# Reading a nanobody interface with a DUF3168 protein

The target is a DUF3168 domain-containing protein from Caldiarchaeum subterraneum: MTWLTSLVEQLVQTIRGEAGIPVYVGWRPATTLPMATLQIRNCEITPLDLSANIHLITADVQIDFWHSSAKACDETVEKTLAALEQARGSLGIFFLGVEGLADVGDEKAFRKMLLLRLKTVK

The starting binder is a nanobody (VHH) of 118 residues: QVQLQESGGGLVQAGGSLRLSCAASGTISDFVLFGWYRQAPGKERELVAGINSNGSTHYADSVKSRFTISRDNAKNTVYLQMNSLKPEDTAVYYCAAITADSNEWKYWGQGTQVTVSS

The site spans several target strands and nearby loops. It combines hydrophobic target residues (Leu48, Ile54, Leu56, Phe94, Phe95, Val121) with polar ones (Glu44, Thr46, Asp49, Thr58, Lys119). The nanobody meets it with all three CDR loops and part of its framework. Numbering runs sequentially along each chain and follows no antibody scheme.

Every structure and binding outcome here comes from computational prediction, and none is measured. Each round mutates the binder, starting from the best design so far.

## The loops over the target's strands

Problem 1. Ser53 in CDR2 hydrogen-bonds to the backbone of target Phe94. What does Ser53Gly do?

Solution. It ranks lower, with no reliable pose, so serine stays. Glycine removes the hydroxyl and loosens the backbone, and either could explain the result.

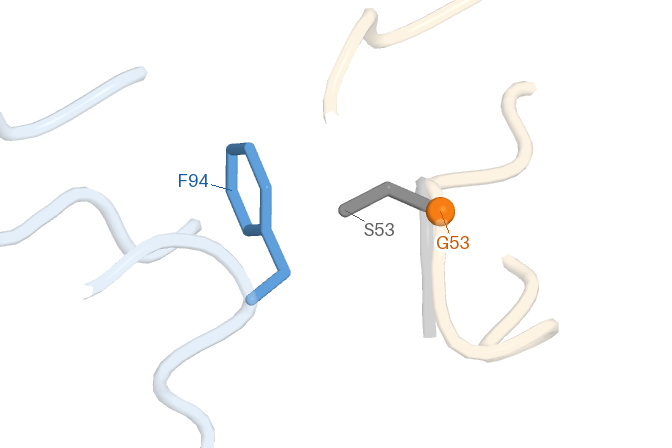
Ser53Gly laid onto the earlier pose, with the old side chain in gray, the new residue in orange and target Phe94 in blue. The close-ups each come from a single predicted structure, whose polar contacts are dashed; the text counts only contacts that most of the models share.

Problem 2. Thr99 in CDR3 only grazes target Lys119. How does Thr99Pro fare?

Solution. This is a predicted loss, and threonine is kept. The model cannot place the variant with confidence. With so little direct contact at stake, proline's rigid backbone may be distorting CDR3.

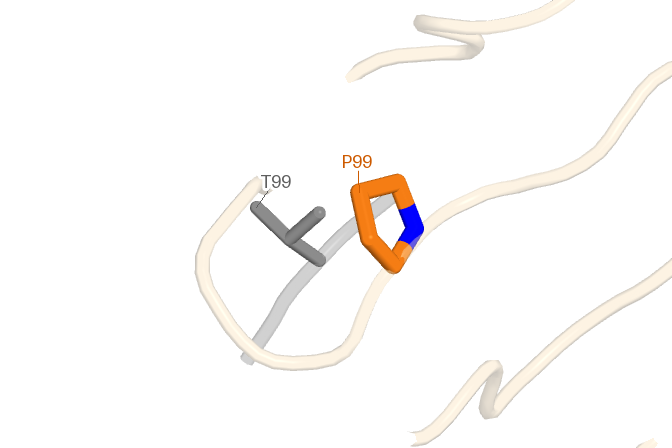
Thr99Pro, with no target residue near enough to draw.

Problem 3. Ile98 in CDR3 rests against target Leu56. What follows from Ile98Leu?

Solution. The variant is less likely to bind, by the model, and is set aside. Its pose is uncertain. Leucine has the same size but branches farther from the backbone, so shape may matter here.

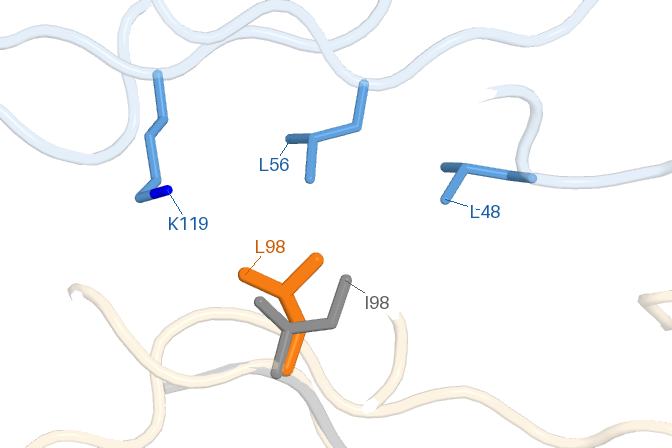
Ile98Leu overlaid on the earlier pose, with target Leu48, Leu56 and Lys119.

Problem 4. Binder Val32 lies against target Phe94 and Phe95, while binder Asn54 touches the first ring and Ala100 the second. What comes of Val32Ile + Asn54Asp + Ala100Ser?

Solution. The combination ranks lower and is dropped, with no dependable pose to inspect. Extra charge and polarity beside the rings could be unfavorable, but this round cannot single out a mutation.

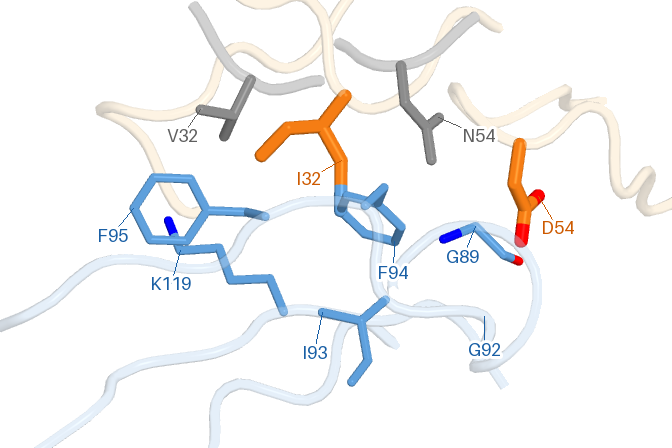
Val32Ile and Asn54Asp near target Gly89, Ile93, Phe94, Phe95 and Lys119.

Problem 5. Leu33 in CDR1 lightly brushes target Leu48 and Phe94. What is the effect of Leu33Ile?

Solution. A predicted loss follows, so leucine remains. No trustworthy pose emerges, and those faint contacts explain little. Branching next to the backbone may suit this position poorly.

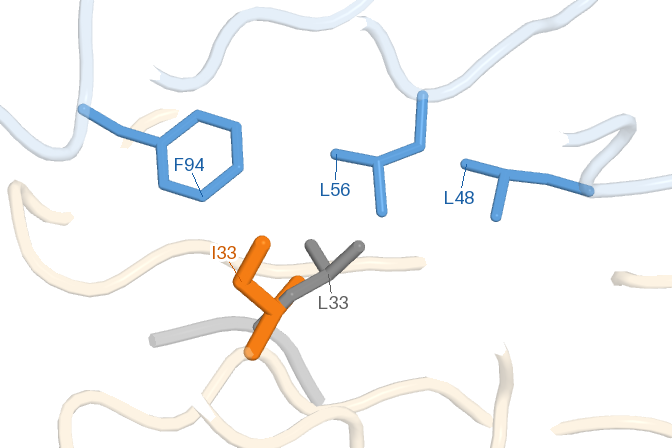
Leu33Ile laid onto the earlier pose, beside target Leu48, Leu56 and Phe94.

Problem 6. Binder Ile28 has no steady partner, Val32 touches target Phe94 and Phe95, and binder Asn54 also touches Phe94. Where does Ile28Val + Val32Ile + Asn54Asp land?

Solution. It ranks lower, without a settled pose, and the starting design stands. The two mutations shared with round 4 come under suspicion, though neither has been isolated.

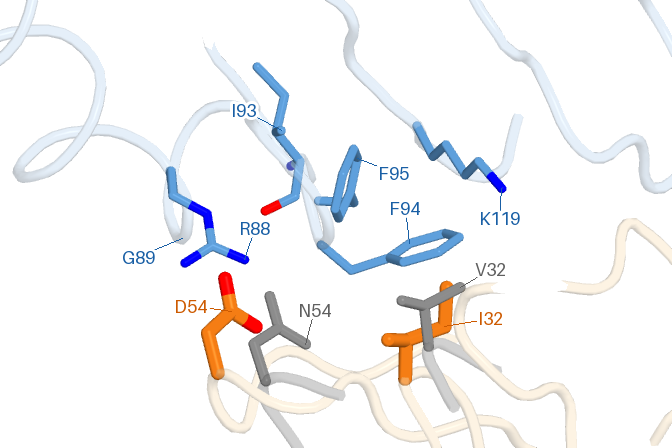
Val32Ile and Asn54Asp with target Arg88, Ile93, Phe94, Phe95 and Lys119.

Problem 7. Ser102 in CDR3 hydrogen-bonds through its backbone to target Lys119. What happens with Ser102Gly?

Solution. By the model, binding becomes less likely, and serine is retained. The variant's placement is unclear. Glycine could make the same backbone bond, so the cost may come from added loop flexibility.

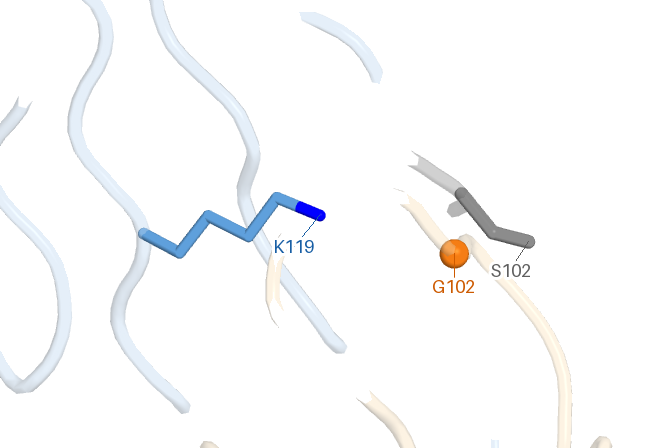
Ser102Gly beside target Lys119.

## The surface around target Val121

Problem 8. His58 in CDR2 leans on target Val121. How does His58Glu compare?

Solution. The predicted loss is large, and the mutation is discarded. There is no reliable pose. A carboxylate beside valine would probably give up water without finding a polar partner.

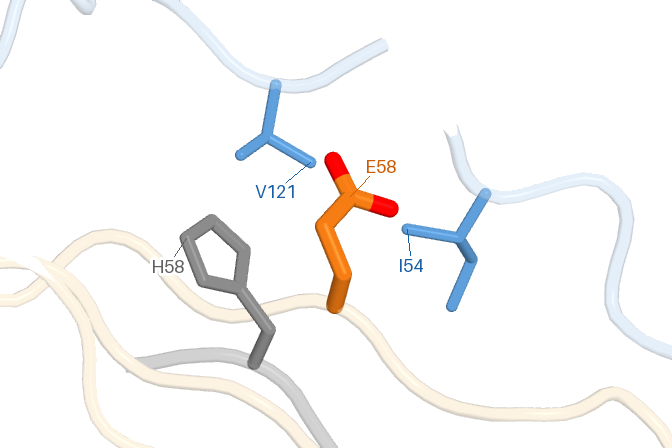
His58Glu with target Ile54 and Val121.

Problem 9. Take the same histidine, against target Val121. How does His58Phe compare?

Solution. It ranks higher and becomes the best design so far. Phe58 keeps the contact with target Val121 and also reaches target Leu48 and Ile54. Elsewhere, binder Asn54 gains a hydrogen bond to the backbone of target Ile93. The order of glutamate, histidine and phenylalanine suggests that this patch prefers a nonpolar side chain broad enough to cover it.

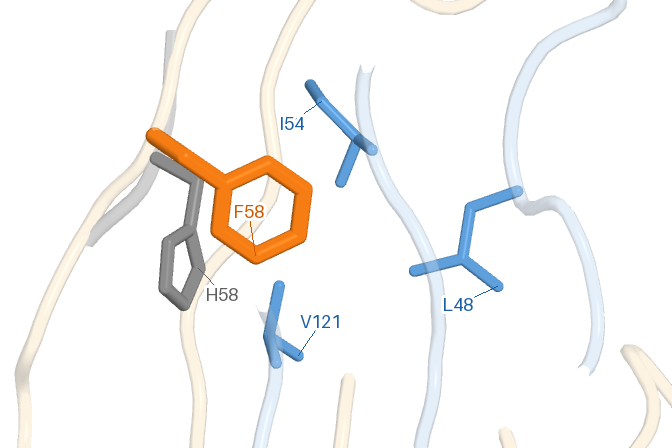
His58Phe with target Leu48, Ile54 and Val121.

Problem 10. Binder Leu33 makes only glancing contact with target Leu48 and Phe94. With Phe58 in place, what does Leu33Phe do?

Solution. It ranks far lower and is not kept. The new ring reaches target Val121, the pose shifts, and binder Ile98 meets target Leu48. Binder Phe58 loses that leucine, while binder Asn54 loses target Ile93 and Phe94. The larger side chain seems to gain its contact by displacing its neighbors.

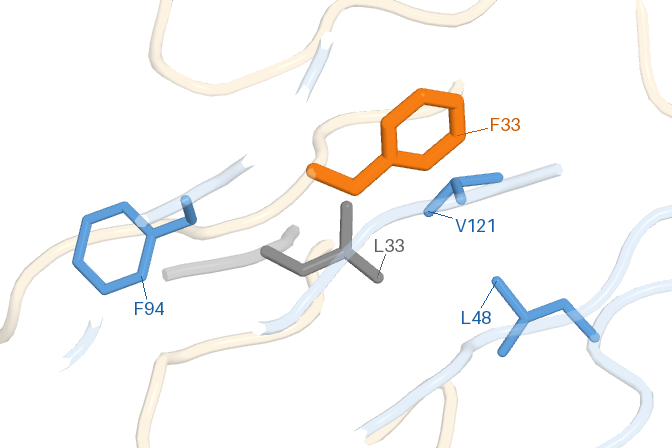
Leu33Phe among target Leu48, Phe94 and Val121.

## The aromatic pair and the polar edge

Problem 11. Val32 in CDR1 now touches target Phe94, Phe95 and Lys119. What does Val32Ile do alone?

Solution. The ranking is about unchanged, so valine stays. Isoleucine touches the same residues, although binder Ile98 loses target Leu56 and binder Asn103 loses its backbone bond to target Thr46. Suspicion for rounds 4 and 6 moves toward Asn54Asp, but those rounds include other mutations and lack Phe58.

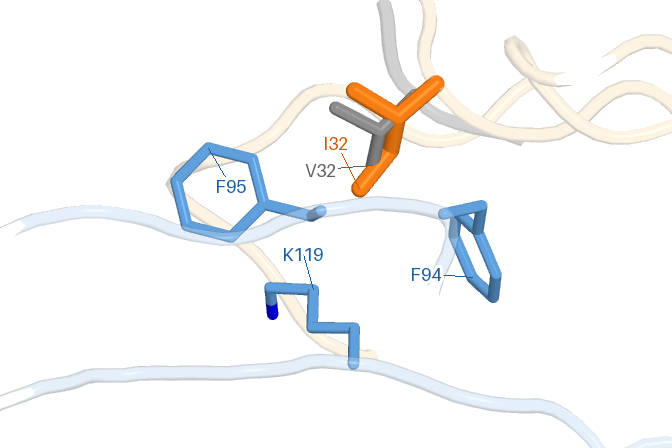
Val32Ile against target Phe94, Phe95 and Lys119.

Problem 12. Binder Ser53 bonds to the backbone of target Phe94. Binder Asn103 touches target Glu44 and bonds to target Thr46 and Thr58, and binder Trp105 covers target Leu48. What results from Ser53Arg + Asn103Tyr + Trp105Leu?

Solution. The variant is far less likely to bind, by the model, and is dropped. It has no credible pose. Two small hydrogen-bonding residues become bulky and a broad ring is removed, and any of these changes could contribute.

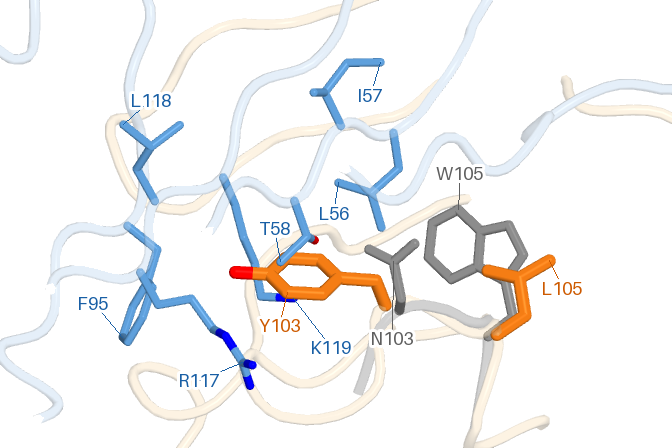
Asn103Tyr and Trp105Leu overlaid on the earlier pose, near target Leu56, Thr58, Phe95 and Lys119.

Problem 13. Asn52 in CDR2 sits against target Phe94. How does Asn52Asp fare?

Solution. This is a predicted gain, and Asp52 joins Phe58 in the best design so far. Aspartate still touches target Phe94, while binder Val32 loses target Lys119 and binder Ile98 loses target Leu56. These contacts do not explain the gain. The side chain keeps its size, so its charge may help through electrostatics or by steadying CDR2.

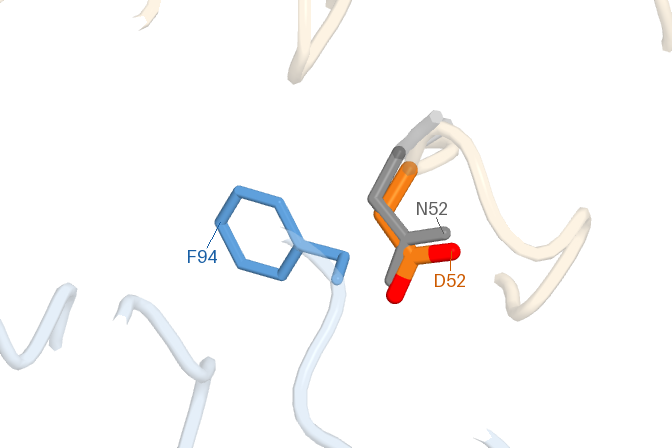
Asn52Asp beside target Phe94.

Problem 14. Tyr59 in CDR2 just skims target Ile54. What comes of Tyr59Lys?

Solution. The two designs rank about level, and tyrosine is kept. Lysine likewise only skims target Ile54, which suggests that this side chain contributes little to the interface.

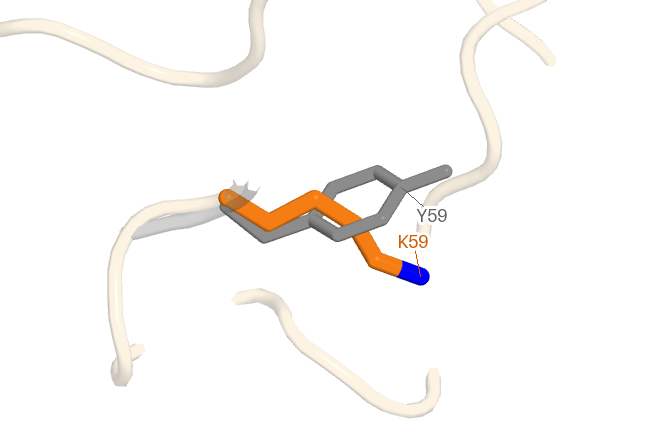
Tyr59Lys, with no target residue within drawing distance.

Problem 15. Binder Phe31 has no steady target contact, Val32 touches target Phe94 and Phe95, and binder Ala100 touches the latter. Where does Phe31Ile + Val32Ile + Ala100Arg land?

Solution. It ranks higher, and all three mutations are carried forward. Ile31 still has no steady partner, while Ile32 touches both rings and target Lys119. Arg100 lies against target Phe95 and bonds through its backbone to target Lys119. Binder Asn103 gains contact with target Leu56, giving up its packing against target Glu44 and Thr58 and its backbone bond to target Thr46.

Arginine's long side chain can lie well along an aromatic ring, which may help. Val32Ile alone is neutral in an earlier background, but the other two mutations are never separated, so the credit belongs to the set.

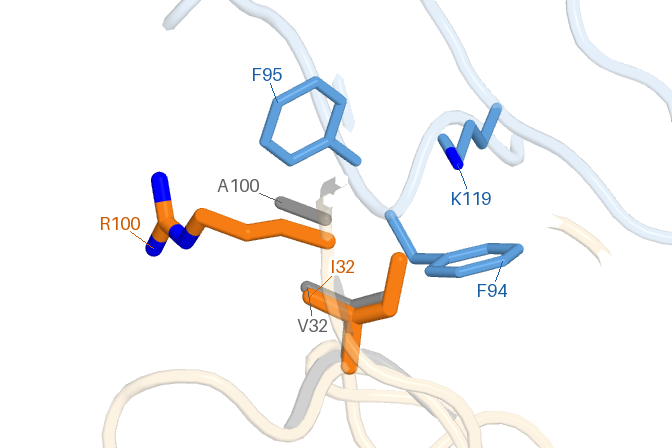
Val32Ile and Ala100Arg with target Phe94, Phe95 and Lys119.

## Center and rim of the interface

Problem 16. Binder Ile32 touches target Phe94, Phe95 and Lys119, and binder Leu33 now presses on target Phe94 and Val121. Binder Asn103 hydrogen-bonds to target Glu44, Thr58 and Lys119 and touches target Leu56. What follows from Ile32Leu + Leu33Ser + Asn103Ala?

Solution. A large predicted loss follows, and none is kept. The pose cannot be trusted. Serine removes hydrophobic surface, alanine removes a hydrogen-bonding amide, and leucine alters the branching. All are plausible costs, but their shares are unknown.

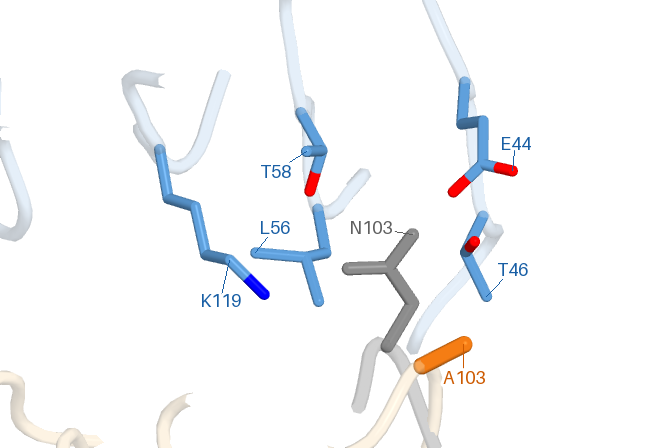
Asn103Ala laid onto the earlier pose, with target Glu44, Thr46, Leu56, Thr58 and Lys119.

Problem 17. Binder Asp52 rests on target Phe94. What does Asp52Leu do?

Solution. The model finds it less likely to bind, so aspartate stays. Leucine touches target Phe94 and also Val121, but binder Asn54 loses its bond to target Ile93, and binder Ser102 its bond to target Lys119. The added hydrophobic contact apparently fails to make up for those bonds or for the missing charge.

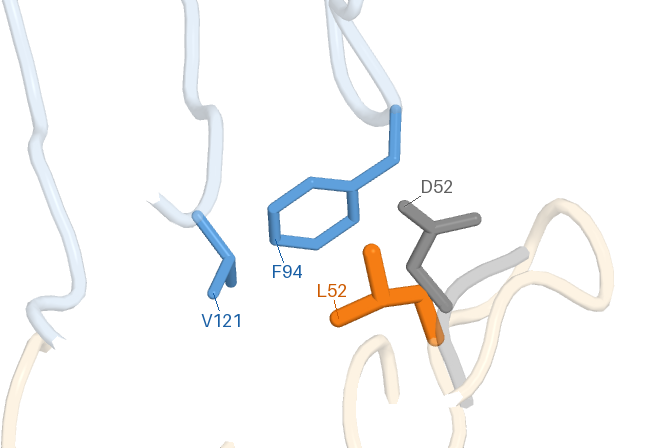
Asp52Leu with target Phe94 and Val121.

Problem 18. Lys106 in CDR3 makes no lasting contact with the target. What is the effect of Lys106Ser?

Solution. There is no clear predicted change, and lysine remains. Serine has no steady partner either, although binder Asn103 regains its packing against target Glu44. The position probably lies outside the working interface.

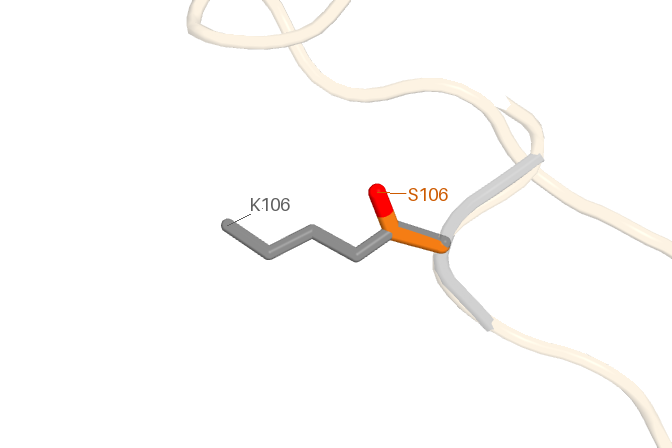
Lys106Ser, with no target residue close enough to show.

## What this target wants

The best design overall comes from round 15 and carries Phe31Ile + Val32Ile + Asn52Asp + His58Phe + Ala100Arg. It ranks far higher than the start, and its interface is predicted with confidence.

Its sequence is: QVQLQESGGGLVQAGGSLRLSCAASGTISDIILFGWYRQAPGKERELVAGIDSNGSTFYADSVKSRFTISRDNAKNTVYLQMNSLKPEDTAVYYCAAITRDSNEWKYWGQGTQVTVSS

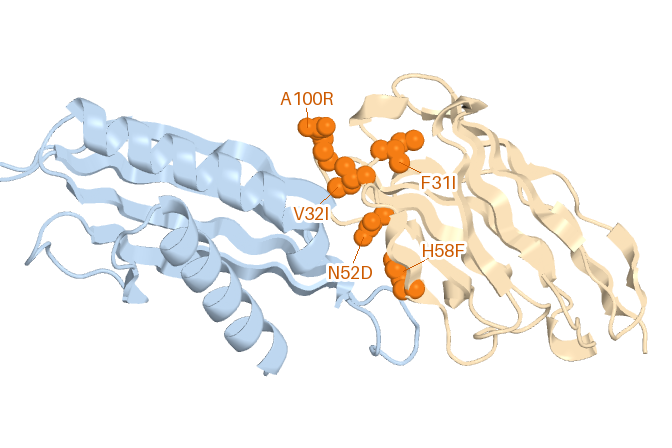
The final complex, with the target in pale blue, the binder in pale orange and the side chains that differ from the start as orange spheres.

The predictions favor hydrophobic cover for target Leu48, Ile54 and Val121, with phenylalanine the best residue tried at binder position 58. Binder Leu47 and Trp105 add to that cover, and binder Tyr37 bonds to the backbone of target Leu48, though none of these is tested alone.

Around target Phe94 and Phe95, they favor a binder with valine or isoleucine at 32, leucine at 33 and compact polar residues in CDR2: Asp52, plus Ser53 and Asn54, which bond to the target backbone. Arg100 fits here too, with support only as part of a combination. In CDR3 they favor keeping Ile98, Thr99 and Ser102. The amide of Asn103 appears to suit target Glu44, Thr58 and Lys119, although it is only ever changed alongside other residues.

The predictions argue against negative charge at binder position 58 and possibly 54, glycine at 53 or 102, proline at 99, altered branching at 33 or 98, and a bulky ring at 33. Phe33 and Leu52 each reach target Val121 yet rank lower, so a new hydrophobic contact seems most useful when the surrounding hydrogen bonds survive it.